A glutamate sticks out from the middle of a helix, and the CDR2 loop of a nanobody gathers around it. It has leucines to one side and more acidic residues to the other. The helix belongs to our target, a MazG nucleotide pyrophosphohydrolase domain-containing protein.

Target sequence: MDDSAWATIAELNHWLTKDSELPPETQKILQILKITEEAGEVAEAVIGATGQNPRKGFSHSWADVEKELCDVIITSMVALTRLNPEAGAVFQRELRRVAERALGPS

Starting nanobody: EVQLLESGGGEVQPGGSLRLSCAASGFTISRYTMHWYRQAPGKQREWVSTIMRPGWILYAESVKGRFTISRDNAKNTLYLQMSSLRAEDTAVYYCARDLYAFWKVDVWGQGTLVTVKP

This is the structural model for those sequences.
């Protein structure tokens, strides 16, 4: 991910928190729980896109799955930014470690 | 149009109980994170409790063990069951809808007054 995405996430995080009436520790908890909530939306969208719910059938599209995946990514980036202002560097370092282990010339 | 209407406030003795209701219209309550807030005279508005879409619940420390948030999806209504009430619980209580993607309140109710008499 590039620095412009992390800059946009930092702006979103600031907008979310600047006039919030939630206590800061409650904001952290809710932001992290939001990740799990969004993962549930991905699961619901996949079930709907594949028609696996007999009652509801094909209730979703694969475009809906893509949207819910983006929500998980965005929510996670906001949460990481709240925990560490150097979130972009943290993520890039971890991505590099994973890629070297999985893809690199060993 | 999106509206929240609180009811159930009133006067009660210390140690008493009340149940507040918040009727939602114009949206489906189970699709949003919902909050209760309160504002005592001359004080800043204070967060009380939250229920998230999956039914996950949080409480402010000052009300933990005494207040219970719940919802009835069939009636599209949010509740706050208050017990062991104290004078410090005297406030106008507000129901609030959280903006889905941003964790920011976008709709406030009008409020219902709870008075705990000394």
């Amino acid at each position: 991910m590039d620095d412009s995405a992390w800059a946009t996430i930092a702006e979103l995080n600031h907008w979310l928190t600047k006039d919030s009436e939630l206590p800061p520790e409650t904001q952290k908890i809710l932001q992290i729980l939001k990740i799990t909530e969004e993962a549930g939306e991905v699961a619901e969208a996949v079930i709907g896109a594949t028609g696996q719910n007999p009652r509801k059938g094909f209730s979703h599209s694969w475009a809906d799955v893509e949207k819910e995946l983006c929500d998980v990514i965005i929510t996670s980036m906001v949460a990481l930014t709240r925990l560490n202002p150097e979130a972009g560097a943290v993520f890039q370092r971890e991505l590099r470690r994973v890629a070297e282990r999985a893809l690199g010339p060993s | 149009e999106v509206q929240l209407l609180e009811s159930g406030g009133g006067e009660v003795q210390p140690g008493g109980s009340l149940r507040l209701s918040c009727a939602a219209s114009g949206f489906t309550i189970s699709r949003y994170t919902m909050h209760w807030y309160r504002q005592a005279p001359g004080k800043q508005r204070e967060w009380v409790s939250t229920i998230m879409r999956p039914g996950w619940i949080l409480y402010a420390e000052s009300v933990k063990g005494r207040f219970t948030i719940s919802r009835d999806n069939a009636k599209n209504t949010l509740y706050l069951q208050m017990s062991s009430l104290r004078a410090e619980d005297t406030a106008v209580y507000y129901c609030a809808r959280d903006l889905y993607a941003f964790w920011k309140v976008d709709v406030w109710g009008q409020g219902t007054l709870v008075t705990v008499k000394p």

Each mutant below is compared with its parent, the best design up to that point. Residues are numbered sequentially along each chain, without an antibody numbering scheme. Every structure, gain, loss and tie described here is computed rather than measured.

W103K, in CDR3, ranks about level with the parent. The binder's Trp103 lies against the target's Leu30 and Lys34. Lysine keeps only the Lys34 contact and brings two positive charges close together. Since this costs nothing overall, the indole may be contributing little.

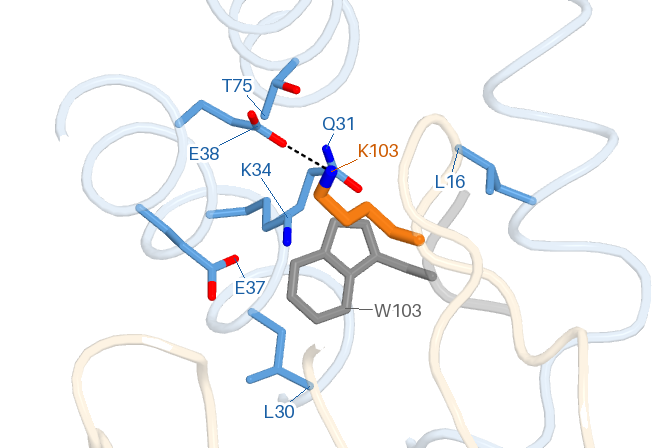
W103K near the target's Leu30 and Lys34, with the old side chain in gray, the new one in orange and target residues in blue. Only one of the repeated predictions is pictured each time, with dashes for its possible hydrogen bonds; the text counts only contacts that most of the models share.

W103H also leaves the ranking essentially unchanged, so tryptophan stays. Histidine trades the target's Leu30 and Lys34 for Leu16, Gln27 and Gln31, hydrogen bonding to the last. Elsewhere, the binder's Arg31 and Thr33 gain polar contacts, while its Tyr100 loses a backbone hydrogen bond to the target's Lys34 and its Phe102 leaves the target's Trp15. These gains and losses may cancel.

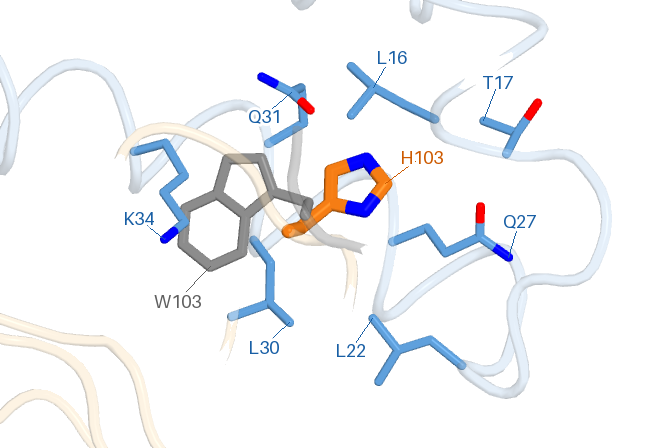
W103H among the target's Leu16, Gln27, Leu30, Gln31 and Lys34.

A101L is predicted to stabilize the complex, and this mutant becomes the parent. Alanine at this CDR3 position has no steady partner, whereas leucine reaches the target's Glu38, Asp71 and Thr75. Even polar residues have carbon atoms to pack against, and leucine probably fills space between the helices that a methyl group leaves empty.

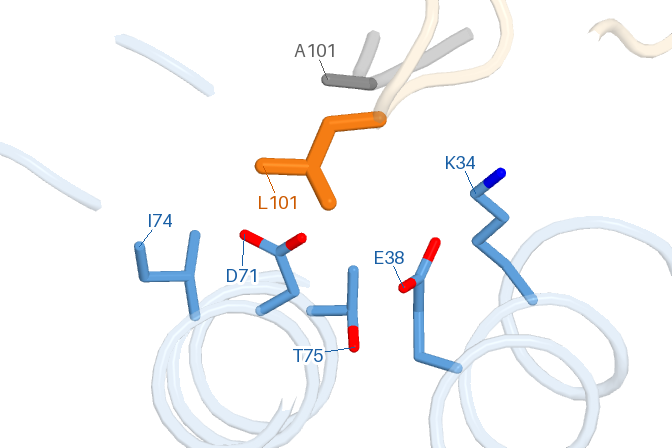
A101L beside the target's Glu38, Asp71 and Thr75.

W56F, in CDR2, ranks lower. The parent's Trp56 rests on the target's Thr36 and Glu37. The mutant cannot be placed on the target with confidence, so its contacts are unknown, but the smaller ring may cover too little of the helix in this version of the loop.

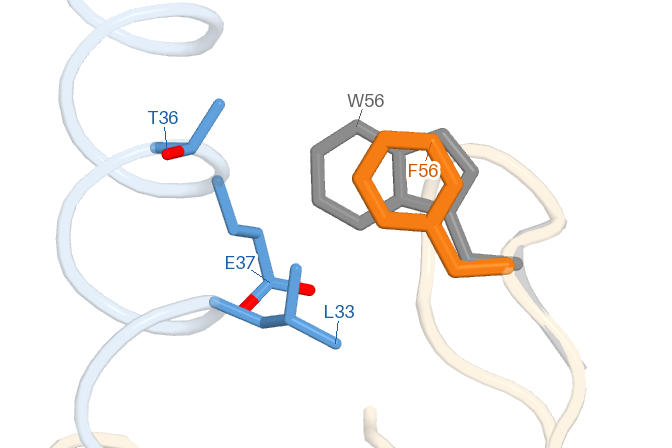
W56F laid onto the parent's pose, with the target's Leu33, Thr36 and Glu37.

R53L is expected to reduce affinity sharply. Arg53, also in CDR2, makes a backbone hydrogen bond to the target's Glu37 and salt bridges with Glu37, Glu38 and Glu41. No reliable binding mode emerges for the mutant. A purely hydrophobic side chain is plausibly a poor neighbor for clustered carboxylates, which need water or polar partners.

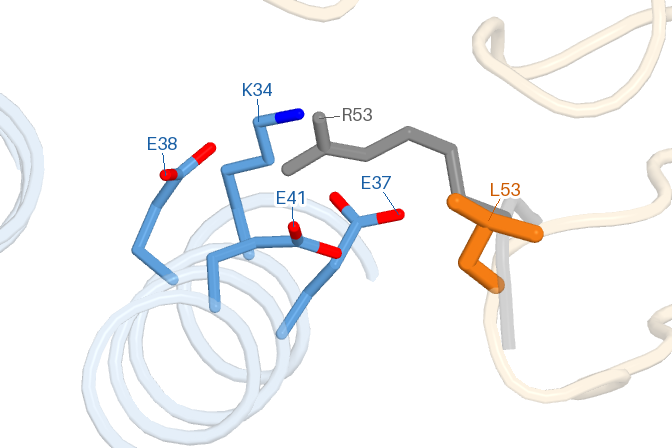
R53L superimposed on the parent's pose, facing the target's Glu37, Glu38 and Glu41.

M52F comes out far behind in the prediction. The binder's Met52 nestles against the target's Leu30, Leu33 and Lys34, while the phenylalanine version has no dependable pose. Methionine is slim and can bend to follow a surface, so a rigid ring may simply not fit the same space.

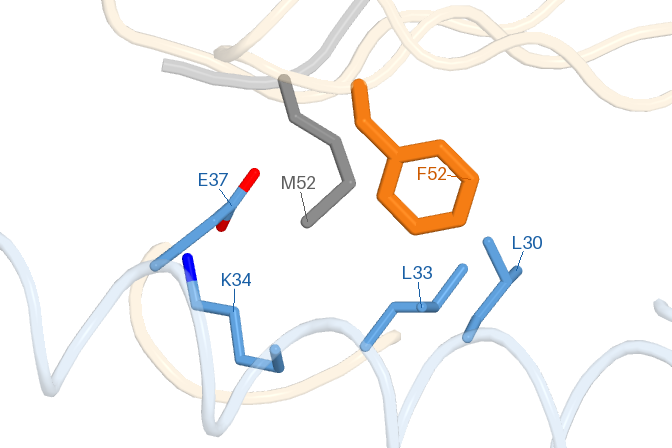
M52F with the target's Leu30, Leu33, Lys34 and Glu37.

With P54R, predicted binding hardly changes, and the parent is kept. Proline in this CDR2 position touches the target's Glu37. Arginine preserves that contact and adds a backbone hydrogen bond to Glu37, packing against Gly40 and a salt bridge with Glu41. The extra contacts bring no net benefit, perhaps because ordering and desolvating a long, charged side chain has its own cost.

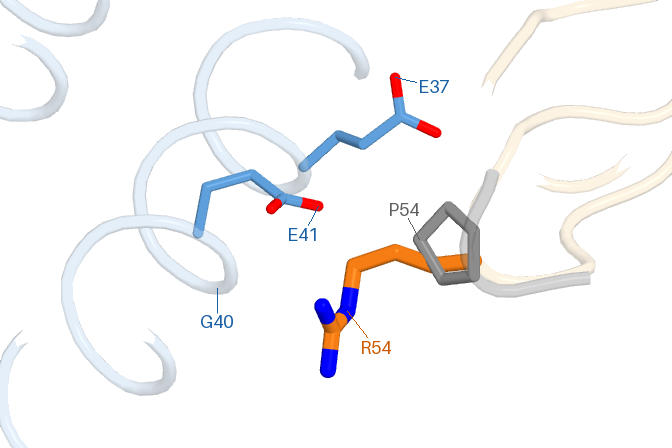
P54R next to the target's Glu37, Gly40 and Glu41.

Y100D is predicted to destabilize the complex. In the parent, Tyr100 of CDR3 hydrogen bonds to the target's Lys67 and Asp71. The mutant's placement is uncertain, but aspartate is probably too short to make the same bonds, and it brings negative charge to an already acidic area.

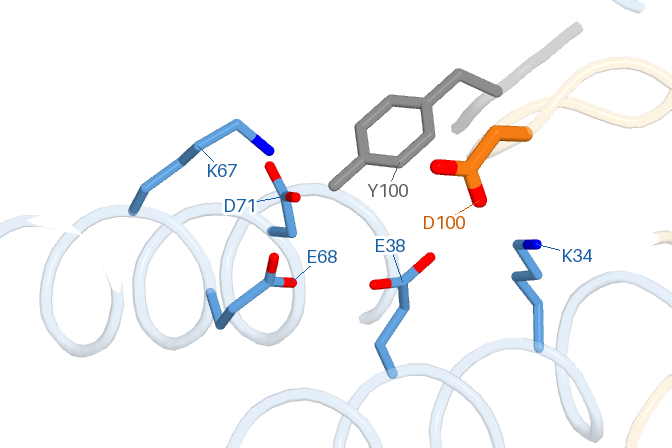
Y100D near the target's Lys34, Glu38, Lys67, Glu68 and Asp71.

The L101Q mutant is predicted to bind worse. Glutamine gains a hydrogen bond to the target's Asp71 but gives up leucine's contacts with Glu38 and Thr75. Together with the alanine comparison, this suggests that the position rewards nonpolar bulk more than a polar link.

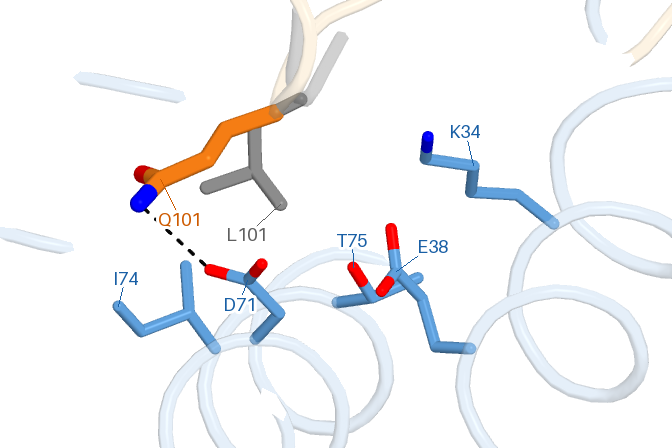
L101Q with the target's Glu38, Asp71, Ile74 and Thr75.

R53E ranks below the parent. It replaces the arginine that pairs with the target's Glu37, Glu38 and Glu41, and the resulting complex is too uncertain to read. Charge repulsion is a likely cause. The penalty is smaller than with leucine, however, so polarity may matter here as well as charge.

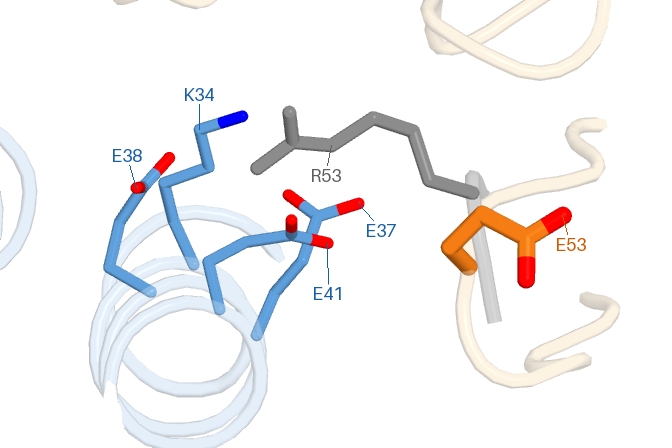
R53E laid onto the parent's pose, near the target's Lys34, Glu37, Glu38 and Glu41.

W56T is predicted to destabilize the complex severely. The large ring that covers the target's Thr36 and Glu37 is gone, and the mutant has no trustworthy pose. In this parent the order is tryptophan, then phenylalanine, then threonine, which fits a preference for a broad aromatic surface.

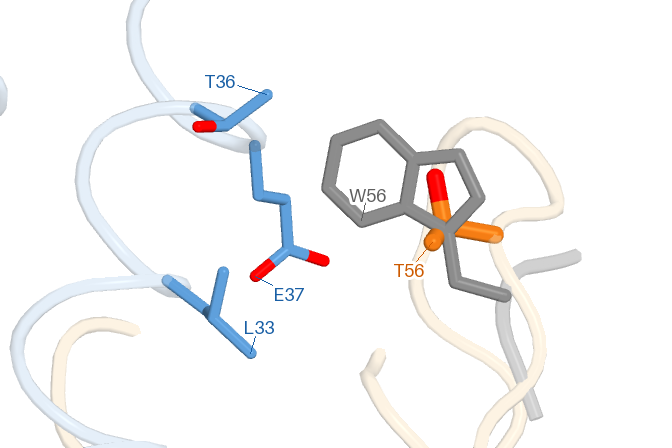
W56T beside the target's Leu33, Thr36 and Glu37.

W103P comes out far ahead in the prediction and is carried forward with A101L. In the parent, Trp103 touches the target's Leu22, Leu30 and Gln31, and proline keeps the latter two. The binder's Arg31 also gains a salt bridge with the target's Glu44, its Thr50 meets Leu30, and its Trp56 loses contact with Glu37. These shifts hardly explain so large a gain. Proline restricts the backbone as tryptophan, lysine and histidine cannot, and it may hold CDR3 in a shape that suits the target.

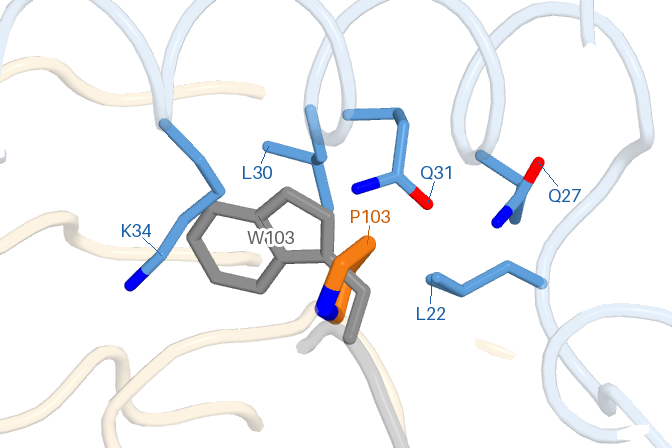
W103P among the target's Leu22, Gln27, Leu30 and Gln31.

P103S ranks far lower than this new parent. Serine still touches the target's Leu30 and Gln31 and even adds a backbone hydrogen bond to Gln31. The binder's Thr33 and Asp98 gain polar links to the target's Glu37 and Lys34, respectively, while its Tyr100 loses the backbone bond to Lys34. A steep fall with the local packing intact supports the idea that proline's value lies in its rigidity.

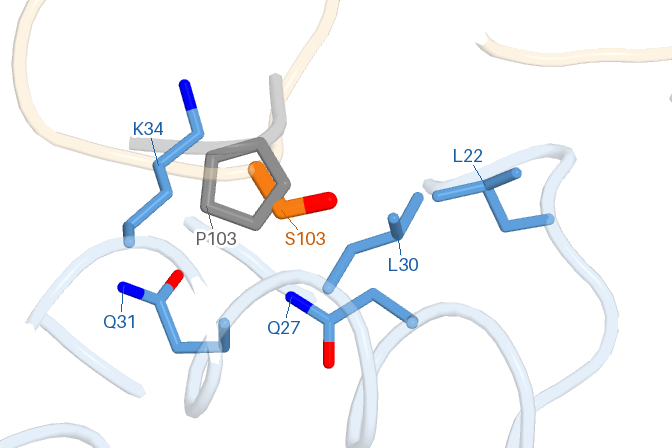
P103S near the target's Leu30, Gln31 and Lys34.

R53N has little effect on predicted affinity, and arginine is retained. Asparagine stays against the target's Glu37 but lacks arginine's backbone hydrogen bond to it and the salt bridges with Glu38 and Glu41. The binder's Pro54 also slips off Glu37. Those salt bridges therefore look dispensable, at least in this parent. A neutral polar group may be acceptable where a greasy or acidic one is not, although leucine and glutamate were tested without Pro103.

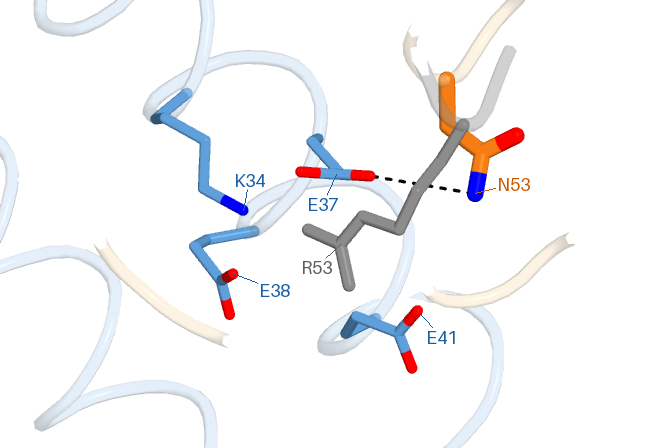
R53N facing the target's Glu37, Glu38 and Glu41.

R31K, in CDR1, roughly ties with the parent and is not adopted. The binder's Arg31 forms salt bridges with the target's Glu41 and Glu44, whereas lysine finds no lasting contact. Ion pairs open to water often add little net stability, which may be the case here.

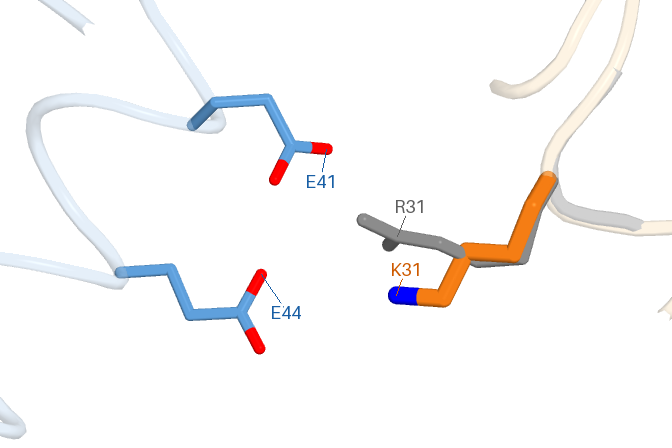
R31K with the target's Glu41 and Glu44.

P54L is expected to enhance affinity, and it joins the parent. Leucine keeps proline's contact with the target's Glu37 and adds a backbone hydrogen bond to it, as might be expected when a backbone NH is restored. The binder's Pro103 also picks up packing and a backbone hydrogen bond with the target's Gln27. Arginine at position 54 bonds to Glu37 too, without ranking higher, so that bond alone is an unlikely explanation. The uncharged side chain may help, or the difference may lie in the parent, which now has Pro103.

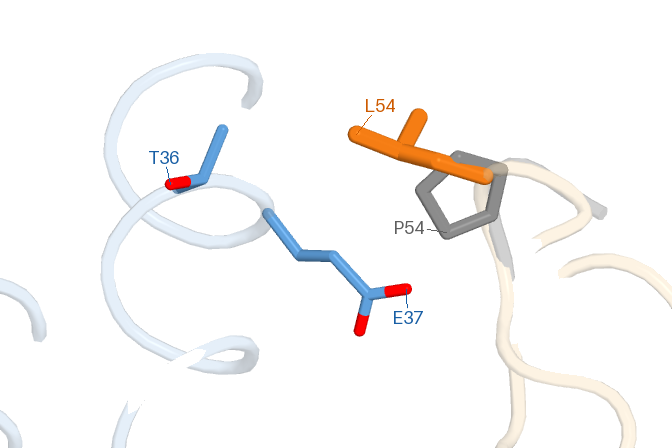
P54L beside the target's Thr36 and Glu37.

W56F, repeated in this parent, ranks about the same, and tryptophan stays. Of the indole's contacts with the target's Leu33, Thr36 and Glu37, phenylalanine keeps only Leu33. The binder's Leu54 now reaches Thr36, while its Leu58 loses touch with the target's Leu30. Leu54 may cover some of what the smaller ring exposes, though Pro103 is also new since the earlier W56F mutant. What a substitution costs can depend on the rest of the binder.

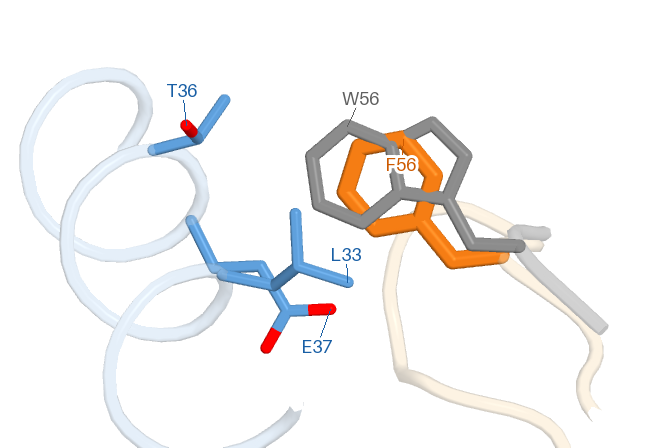
W56F with the target's Leu33, Thr36 and Glu37.

The best design of the series is A101L/W103P/P54L. It ranks far above the starting nanobody, and its interface is predicted with confidence.

Final sequence: EVQLLESGGGEVQPGGSLRLSCAASGFTISRYTMHWYRQAPGKQREWVSTIMRLGWILYAESVKGRFTISRDNAKNTLYLQMSSLRAEDTAVYYCARDLYLFPKVDVWGQGTLVTVKP

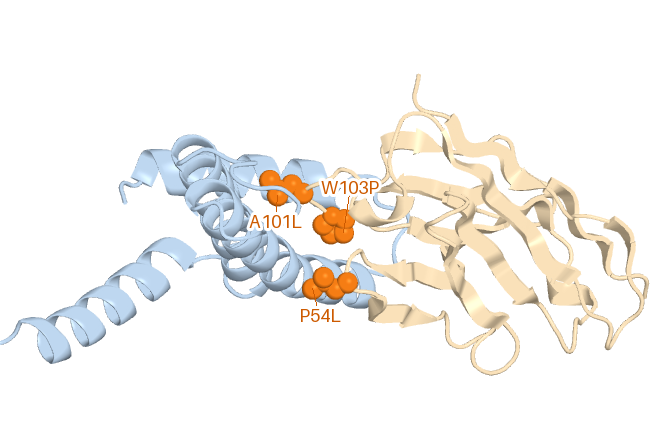
The whole final complex, with the target in pale blue, the binder in pale orange and the side chains of A101L/W103P/P54L as orange spheres.

The predictions favor a binder that fits CDR2 closely to the target helix around Glu37. That means flexible methionine at binder position 52, arginine or neutral asparagine at 53, leucine at 54 and an aromatic ring at 56, where tryptophan is the safer choice. In CDR3 they favor tyrosine over aspartate at 100, leucine at 101 to reach the target's Glu38, Asp71 and Thr75, and above all proline at 103, against its Gln27, Leu30 and Gln31. The binder's Phe102 and Lys104 meet the target around Trp15 and Leu16, and framework residues Tyr37, Arg45 and Trp47 hold the target loop from Glu21 to Pro23, though no substitution tests their importance.

The predictions disfavor phenylalanine at binder position 52, leucine at 53, acidic side chains at 53 or 100, a small threonine at 56, glutamine in place of Leu101 and serine in place of Pro103. Although the target's surface is highly charged, extra salt bridges and hydrogen bonds are a poor guide to rank, and the modelled gains seem to follow side-chain fit and loop shape more closely.